# Designing an antibody Fv against a Fibrobacter NADAR domain-containing protein

Target, a NADAR domain-containing protein from Fibrobacter: MPIKVTDKHVFFYHEWLSNFWNAPFEYKGRTFFCNEQAFMWEKAVLFGDKVMEEKILVASTPQEAKRLGRKVTPFDKEKWDSVRYQVMLDINYAKYSQVEDCKNRLLDPEFDGHAFVEASPRDRIWGIGLSVTNPNIDDPANWRGAISLERSSPRFATGWSRKRILRSPTVHFPIFSKQII

Starting Fv, numbered sequentially along each chain: VH: EVQLQESGPSLVKPSQTLSLTCSVTGDSITNSVWSWIRKFPGNKLEYMGYIYNKGDTYYHPSLKSRISITRDTSKNQYYLQLNSVTTEDTATYYCASDIKGVWGAGTTVTVSS VL: DIVLTQSPATLSVTPGDSVSLSCRASQSIYNILHWYQQKSHESPRLLIKYATKLLSGIPSRFSGSGSGTDFTLSINSVETEDFGMYFCQQDLRFKSTFGGGTKLEIK

Structure prediction before any mutation:
């Protein structure tokens, strides 16, 4: 099963919540076909790699966008680590504000109160390093990756908070919160 | 601990080429971003450009026709060359590691006849 | 170019006072803003990286806040060694620009 729902979590892999999911949206005046393309484009912009900016914009698959993003030069890991979570939050806000199918799925009442968790065996930046079929998946102590410890902070746990992404007078999104709250 | 030190002339005549050397210790210039920055008499700072890992360079557009940044990896040094200087190029010149935020002590260059 | 505007240009204070220095960016730079201290005849000294990250060896009376376009350097209880120039730097795209500086001087 590509989605597993437990008492506390919605685990997904290769689904509409994935950064690789094809769902065109507008971000910063450009059309991107998936989160990964926008994310790697922002990385190239952040570091001033204009060659990779252009190559990523014309990438045809998420895998190509990711491969090109790994080649961004010059590169500074500390600078990237300091901003990449915020960059992904901004991208997700754009996507879920515009892609009606993804927005409607995100708002399904069945998922109220759940945290969304990417069960990617290989992606330890945004995922937990475990498959949805792993019997230990629901215990956060077994999660492997940079994002796994944010589960206890629902507003920022995954960057996928349903209510924060869509709208809330009380939710502090980095870009929109400065304008609303 | 990375340290940078500028060296070169303190006086250069108009229309000549200003040449400065940055000697780096505690890190390899084949890693990271290495830059030249200058501070004018009015305390205004200007980022002149950098050299990066593979020898790739960036130059500020206002200087692009006159500036060259090069390196010698065997000496762990990188260089600034600024052609056709005028009195407006009088400044204190710093070399710096952008990623580490470490600057040299600076060298004051006066452009005067 | 991203313009950084520092204010005030000069702060005259007595040791023991607490102060705040402002840096405003002409466009969002996320948190990619750094604070430096420069005393006469010395190289610039990095105090704070990425708006809030205090460097090792820098006294805890220094702190930074802000993101996007508005940034603040705070010094709680200024000491005599703190007088000098303070400037902010952004290095989005490694194309640094600098603020005009704030001179912190004894009253």

All structures and binding effects here are computed, not measured, and may be mistaken.

## The surface around target Pro74 and Lys79

Is heavy-chain Tyr52Asp/Ile99Tyr with light-chain Leu92Ile predicted to bind better or worse than the starting design, our baseline? Tyr52 rests on target Pro74 and hydrogen-bonds to the backbone of target Phe75, while Ile99 meets target Asp76 and Leu92 meets target Leu46.

Worse, by prediction, so the baseline stays. Tyr99 keeps its contact, but Asp52 and Ile92 only graze the target. A new carboxylate near an already acidic loop may be unwelcome, though no single mutation can be blamed.

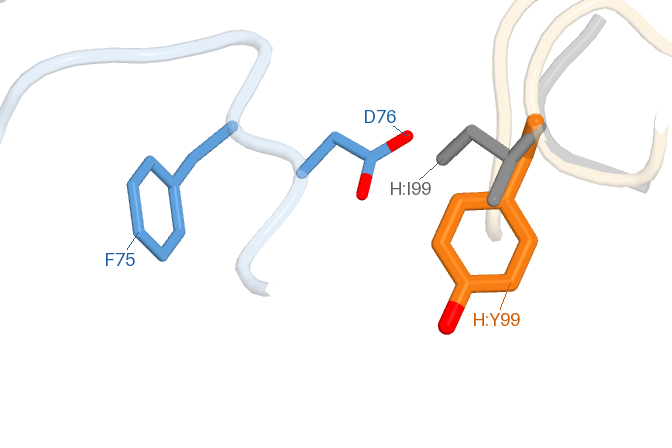
Heavy-chain Ile99Tyr beside target Phe75 and Asp76, with the old side chain gray, the new one orange and the target blue. Throughout, dashed lines are the polar contacts of just the one model drawn; the text follows the consensus of the predictions, so the two can differ.

True or false: light-chain Asp91Asn/Leu92Arg/Phe94Tyr is expected to make a weaker binder? Asp91 holds target Lys79 by a salt bridge and a backbone hydrogen bond, Leu92 touches target Leu46, and Phe94 sits among target Phe47, Pro74, Asp76 and Lys79.

True: predicted binding is far weaker, and the mutant cannot be placed reliably on the target. Removing a negative charge and adding a positive one plausibly makes this loop a poor host for the target's lysine.

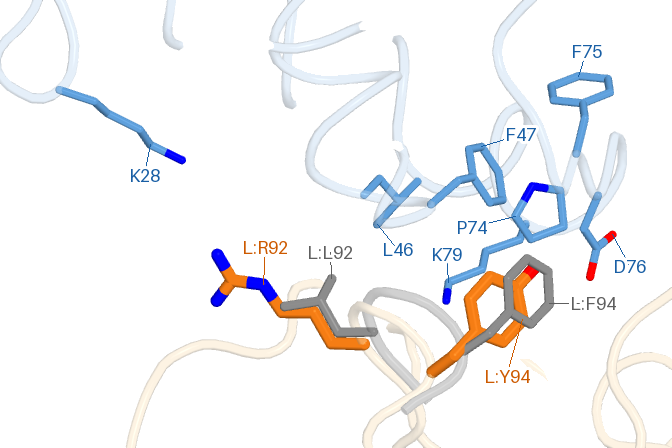
Light-chain Leu92Arg/Phe94Tyr near target Leu46, Phe47, Pro74 and Lys79.

How would light-chain Tyr50Val/Asp91Asn/Arg93Asn change the interaction? Tyr50 lies along target Glu78, Lys79 and Ser82, hydrogen-bonding to target Asp76 and the Lys79 backbone. Asp91 pairs with that lysine, and Arg93 covers target Val45, Leu46 and Gly48.

It is expected to weaken it. Val50 reaches only target Ser82, and Asn91 keeps its backbone hydrogen bond but loses the salt bridge. Asn93 retains a backbone bond to target Leu46 and touches target Phe47. New polar contacts elsewhere apparently cannot repay the looser hold on target Lys79.

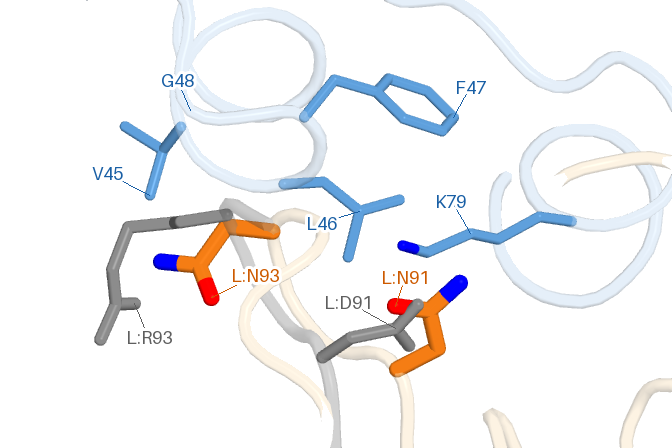
Light-chain Asp91Asn/Arg93Asn with target Val45, Leu46, Phe47 and Lys79.

## The target's helices and their flanking loops

Is there any binding penalty from heavy-chain Tyr50Leu with light-chain Tyr30Phe/Ile32Glu? This Tyr50 just brushes target Pro74. Tyr30 hydrogen-bonds to target Lys28 and Glu42 and leans on target Val83, Gln86 and Val87, while Ile32 nestles against target Leu46, Lys79 and Val83.

Yes, a large predicted penalty, with no dependable arrangement of the complex. Phenylalanine lacks the hydrogen-bonding hydroxyl, and glutamate probably pays to bury its charge beside greasy side chains.

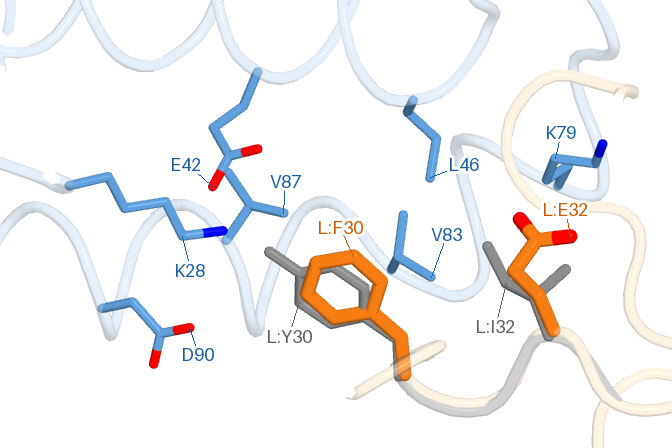
Light-chain Tyr30Phe/Ile32Glu laid onto the baseline pose, near target Lys28, Glu42, Leu46 and Val83.

Would heavy-chain Tyr52Pro with light-chain Arg93Lys/Phe94Ile be expected to bind better or worse than the baseline? The Tyr52 and Phe94 rings both contact target Pro74, Phe94 also meets target Phe47, and Arg93 runs past target Val45 and Leu46.

Much worse, according to the prediction, and the new contacts are too uncertain to read. Proline may distort the heavy-chain loop, and branched isoleucine may fit poorly where a flat ring sat.

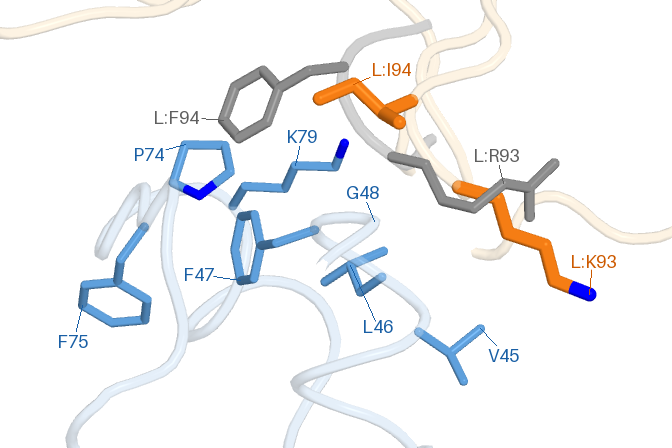
Light-chain Arg93Lys/Phe94Ile with target Val45, Leu46, Phe47 and Pro74.

True or false: heavy-chain Tyr52Arg with light-chain Lys49Glu/Tyr50Arg weakens predicted binding? Tyr52 touches target Pro74, the framework residue Lys49 forms a salt bridge with target Glu78, and Tyr50 spans target Glu78, Lys79 and Ser82.

True, and the computed loss is large. No trustworthy pose emerges, but charge suggests a reason: Glu49 would face another glutamate, and Arg50 would replace an aromatic surface with a positive group beside the target's lysine.

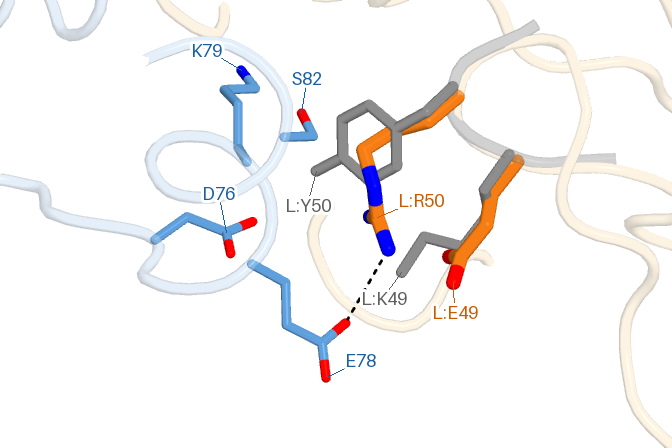
Light-chain Lys49Glu/Tyr50Arg beside target Asp76, Glu78, Lys79 and Ser82.

How would heavy-chain Ile99Arg with light-chain Ile32Asp/Lys53Asn alter the interaction? Ile99 contacts target Asp76, Ile32 sits against target Leu46, Lys79 and Val83, and Lys53 pairs with target Glu78.

It is predicted to weaken it sharply, leaving the binding geometry unresolved. Asparagine cannot form the salt bridge, and aspartate, like glutamate before it, may be ill suited to the largely nonpolar surroundings of light-chain position 32.

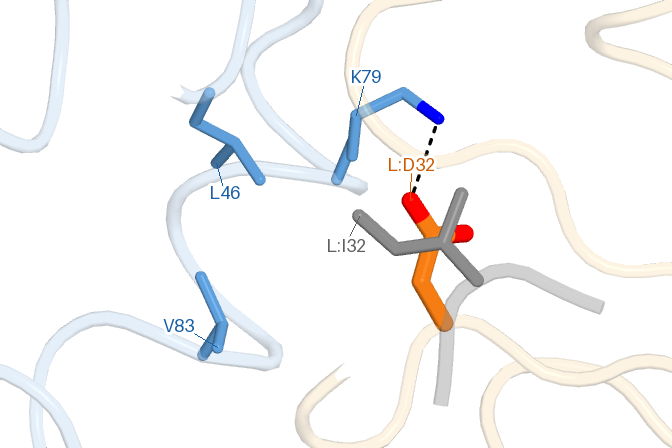
Light-chain Ile32Asp with target Leu46, Lys79 and Val83.

Does light-chain Asp91Trp/Arg93Phe/Phe94Asp carry a binding penalty? Asp91 balances the charge of target Lys79, Arg93 makes a backbone hydrogen bond with target Leu46, and Phe94 lies against target Phe47 and Pro74.

Yes, a severe one in the model, and the Fv shifts. Trp91 keeps only the backbone bond to target Lys79, Phe93 touches target Val45 and Leu46 without the hydrogen bond, and Asp94 meets target Gly48 instead. Light-chain Tyr30 loses its hydrogen bonds and heavy-chain Ile99 leaves target Asp76, although hydrogen bonds form elsewhere. Giving up both the salt bridge and the ring at position 94 is a likely cause.

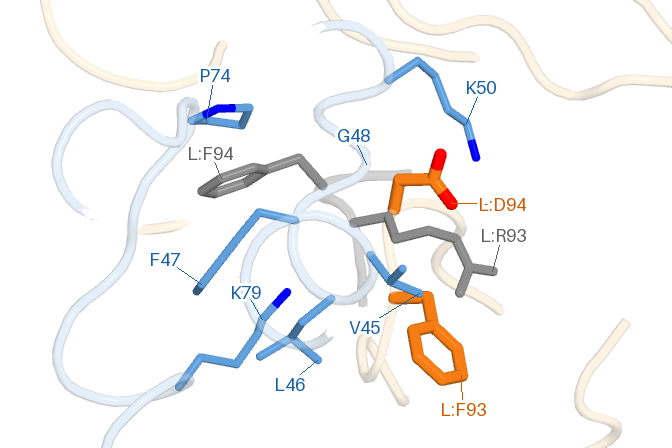
Light-chain Arg93Phe/Phe94Asp near target Val45, Leu46, Phe47 and Gly48.

Is light-chain Tyr30Pro/Arg93Leu/Lys95Asn predicted to bind more or less tightly than the baseline? Tyr30 covers target Val83, Gln86 and Val87, Arg93 borders target Val45 and Leu46, and Lys95 has no lasting target contact.

Far less tightly, the prediction says, and it offers no credible placement. Proline would remove a broad contact with the target helix and could bend the binder's loop, though the other mutations may contribute.

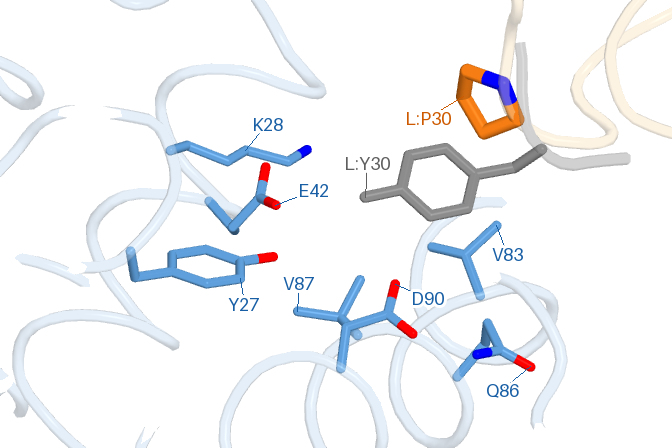
Light-chain Tyr30Pro overlaid on the baseline pose, with target Lys28, Glu42, Val83, Gln86 and Val87.

True or false: heavy-chain Tyr52Asp/Ile99Leu with light-chain Tyr50Gln lowers the computed affinity? Tyr52 and Ile99 meet target Pro74 and Asp76 respectively, and Tyr50 lines target Glu78, Lys79 and Ser82.

True: expected affinity falls steeply, and where the Fv sits is unclear. Valine, arginine and now glutamine at light-chain position 50 all accompany losses, which suggests that the ring matters, although none is tested alone.

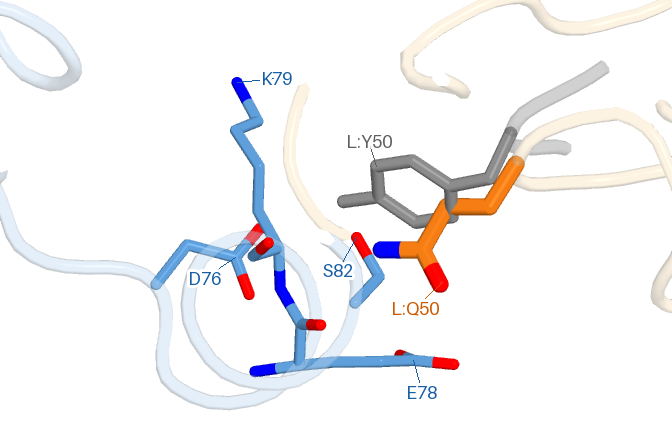
Light-chain Tyr50Gln beside target Asp76, Glu78, Lys79 and Ser82.

## The edges at target Glu78 and Val45

What would heavy-chain Lys54Ser with light-chain Lys49Asn/Arg93Leu do to the interaction? Lys54 has no regular partner, Lys49 pairs with target Glu78, and Arg93 lies over target Val45, Leu46 and Gly48.

It would greatly weaken it, by computation, and no pose is reliable enough to inspect. Losing the Lys49 salt bridge is one plausible cost, consistent with the earlier mutant that reverses this charge.

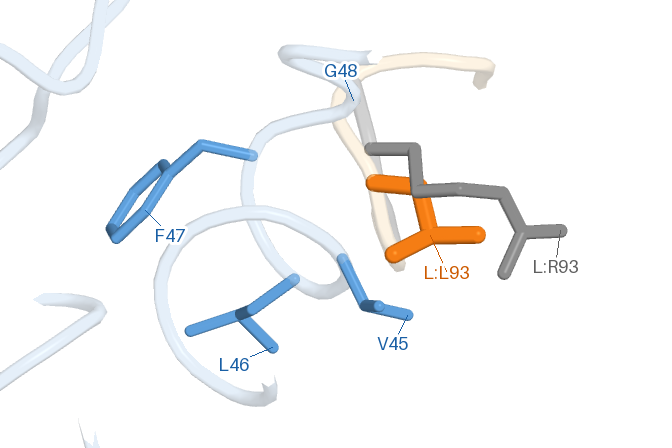
Light-chain Arg93Leu placed on the baseline pose, near target Val45, Leu46, Phe47 and Gly48.

Any binding penalty from heavy-chain Ser32Gly with light-chain Lys53Arg/Leu92Ile? Ser32 makes no persistent contact, Lys53 forms a salt bridge with target Glu78, and Leu92 rests on target Leu46.

None; the prediction is a gain, and this mutant becomes the baseline. Arg53 keeps the salt bridge, Ile92 only skims target Leu46, and Gly32 still has no steady partner. Heavy-chain Asn53 gains a hydrogen bond to target Thr73, and light-chain Arg93 pairs with target Glu53 while nearing the like charge of target Lys50. Arginine's broad charged group may suit target Glu78, but the credit cannot be separated.

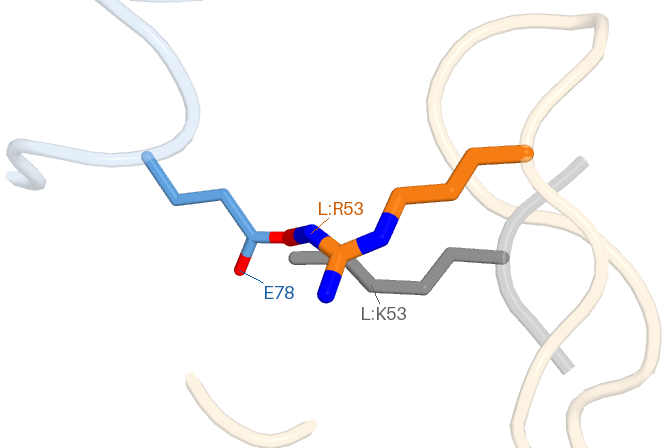
Light-chain Lys53Arg facing target Glu78.

Is heavy-chain Tyr52Asn with light-chain Ile32Thr/Arg93Tyr expected to bind better or worse than this new baseline? Tyr52 contacts target Pro74, and Ile32 contacts target Lys79 and Val83. Arg93 hydrogen-bonds to the target backbone at Val45 and Leu46, with its charge near target Lys50 and Glu53.

Better, as modelled, and all three mutations are carried forward. The pose shifts: Tyr93 lies on target Val45 and Leu46, while Asn52 and Thr32 make only glancing contact. Heavy-chain Asn53 reaches target Pro74, and heavy-chain Lys54 gains a salt bridge to target Asp49 and a hydrogen bond to the target's Thr73 backbone. In exchange, light-chain Tyr30 releases target Lys28 and Glu42, and light-chain Phe94 leaves target Lys79. Smaller neutral residues may let the heavy-chain loop settle closer while the new ring covers a hydrophobic patch.

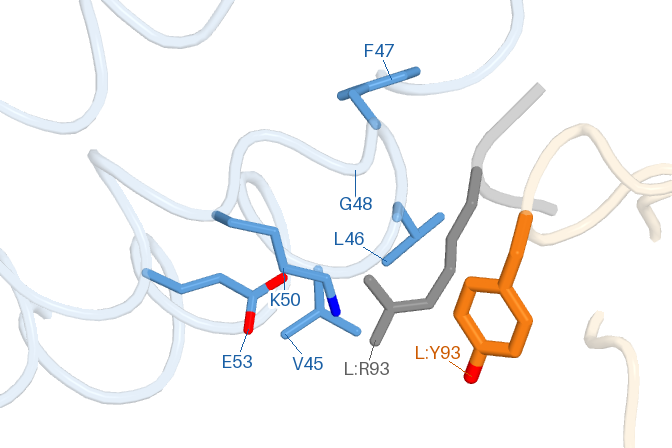
Light-chain Arg93Tyr with target Val45, Leu46, Lys50 and Glu53.

## Across the site, from target Asp90 to Thr73

True or false: light-chain Tyr30Asn/Tyr50Phe/Phe94Arg is predicted to give a weaker binder? Tyr30 now hydrogen-bonds to target Asp90 while covering target Val83, Gln86 and Val87. Tyr50 lines target Glu78, Lys79 and Ser82, and Phe94 touches target Phe47 and Pro74.

True, by a wide predicted margin, with no convincing complex. Tyr50Phe preserves a ring, so suspicion falls more on the other two mutations, which put polar or charged groups against nonpolar surfaces.

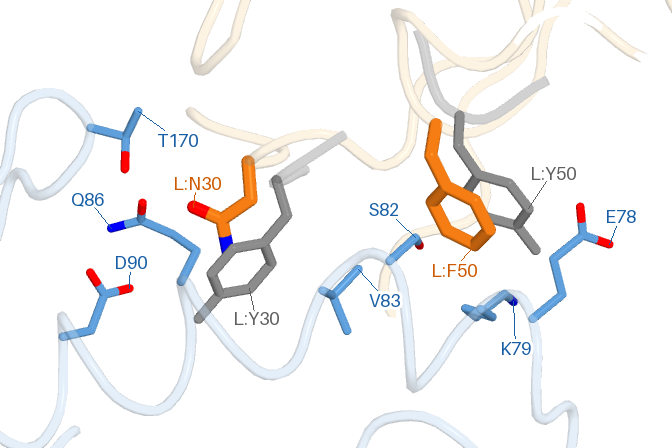
Light-chain Tyr30Asn/Tyr50Phe superimposed on the baseline pose, with target Glu78, Lys79, Val83 and Asp90.

How would heavy-chain Asn53Asp with light-chain Arg53Lys/Tyr93Arg change the interaction? Asn53 hydrogen-bonds to target Thr73 and touches target Pro74, Arg53 pairs with target Glu78, and Tyr93 covers target Val45 and Leu46.

The model says it would weaken it. Asp53 stays against the proline but loses the hydrogen bond, and Lys53 scarcely reaches target Glu78. Arg93 recovers its backbone bond to target Leu46 and salt bridge to target Glu53, seemingly too little to compensate.

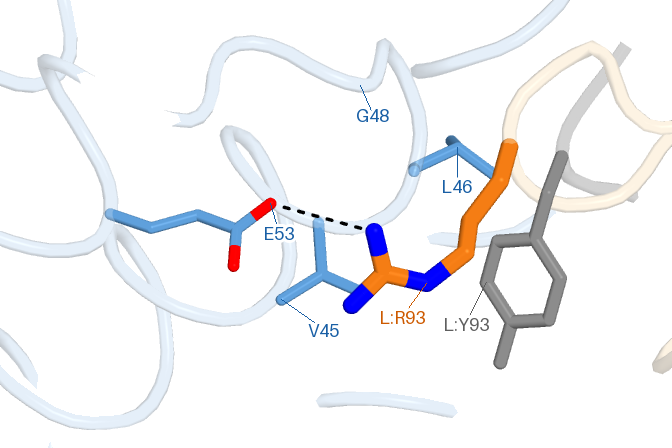
Light-chain Tyr93Arg near target Val45, Leu46, Gly48 and Glu53.

Is there a binding cost to heavy-chain Asn53Asp/Ile99Tyr with light-chain Thr32Ile? Asn53 engages target Thr73 and Pro74, Ile99 rests on target Asp76, and Thr32 lightly brushes target Lys79 and Val83.

Yes, a large predicted cost. Ile32 restores close contact with those residues, Tyr99 stays on target Asp76, and light-chain Ile92 gains a backbone bond to target Lys79. However, Asp53 loses its hydrogen bond and light-chain Asp91 its salt bridge. The added bulk may disturb polar contacts that are worth more than the extra packing.

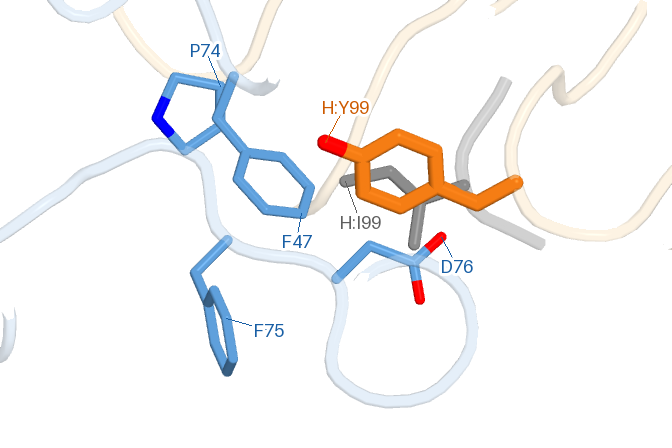
Heavy-chain Ile99Tyr with target Phe47, Pro74, Phe75 and Asp76.

Would heavy-chain Gly101Leu with light-chain Thr52Asn/Ile92Leu be predicted to bind better or worse than the baseline? Neither Gly101 nor Thr52 consistently touches the target, while Ile92 now sits against target Leu46.

Better, in the prediction, so it becomes the baseline. Leu92 hydrogen-bonds through its backbone to target Lys79, which light-chain Phe94 touches again, while hydrogen bonds to target Asp90 and Ser82 are lost. A snugger fit around the lysine may help. Leu101 and light-chain Asn52 still lack steady partners, so contacts do not explain any part they play.

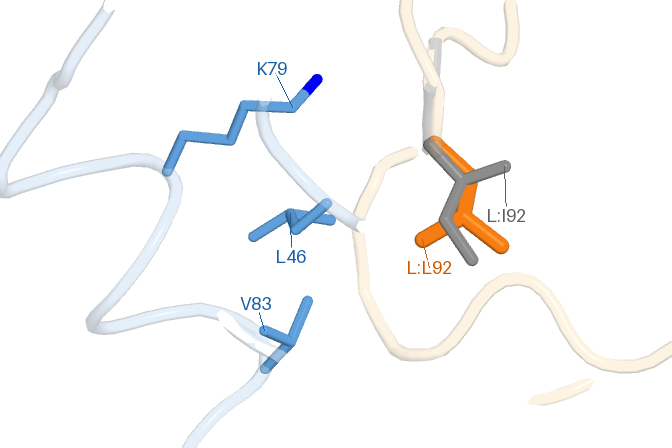
Light-chain Ile92Leu beside target Leu46, Lys79 and Val83.

## The whole interface

This last mutant is the best overall, with a confidently modelled interface and far better predicted binding than the start. It carries heavy-chain Ser32Gly/Tyr52Asn/Gly101Leu and light-chain Ile32Thr/Thr52Asn/Lys53Arg/Arg93Tyr, with light-chain Leu92 restored.

Final Fv: VH: EVQLQESGPSLVKPSQTLSLTCSVTGDSITNGVWSWIRKFPGNKLEYMGYINNKGDTYYHPSLKSRISITRDTSKNQYYLQLNSVTTEDTATYYCASDIKLVWGAGTTVTVSS VL: DIVLTQSPATLSVTPGDSVSLSCRASQSIYNTLHWYQQKSHESPRLLIKYANRLLSGIPSRFSGSGSGTDFTLSINSVETEDFGMYFCQQDLYFKSTFGGGTKLEIK

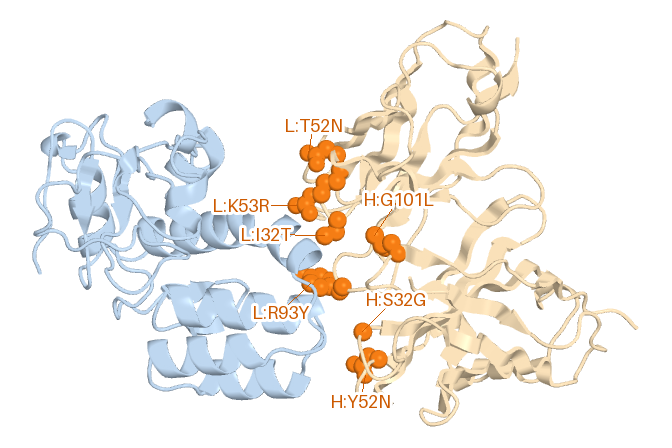
The final complex, with the target pale blue, the binder pale orange and side chains that differ from the start as orange spheres.

The predictions favor a binder that surrounds target Lys79, using a carboxylate at light-chain position 91, backbone hydrogen bonds from positions 91 and 92, and rings at positions 50 and 94. They also favor positive charges facing target Glu78, supplied by light-chain Lys49 and Arg53. Aromatic side chains suit the nonpolar patches: light-chain Tyr30 on target Val83 and Val87, light-chain Tyr93 on target Val45 and Leu46, and light-chain Phe94 on target Phe47.

On the heavy chain, the preferred design offers Asn53 as a hydrogen-bond partner for target Thr73, Lys54 as a countercharge for target Asp49, and aliphatic Val33 and Ile99 against target Pro74 and Asp76. Small neutral residues fit at heavy-chain position 52 and light-chain position 32.

The predictions disfavor acids at those two positions or at heavy-chain position 53, tyrosine at heavy-chain position 99, proline in the contact loops, removal of the light-chain rings, and loss of the salt bridges to target Glu78 and Lys79. Because every mutant combines several mutations, each of these preferences remains an inference.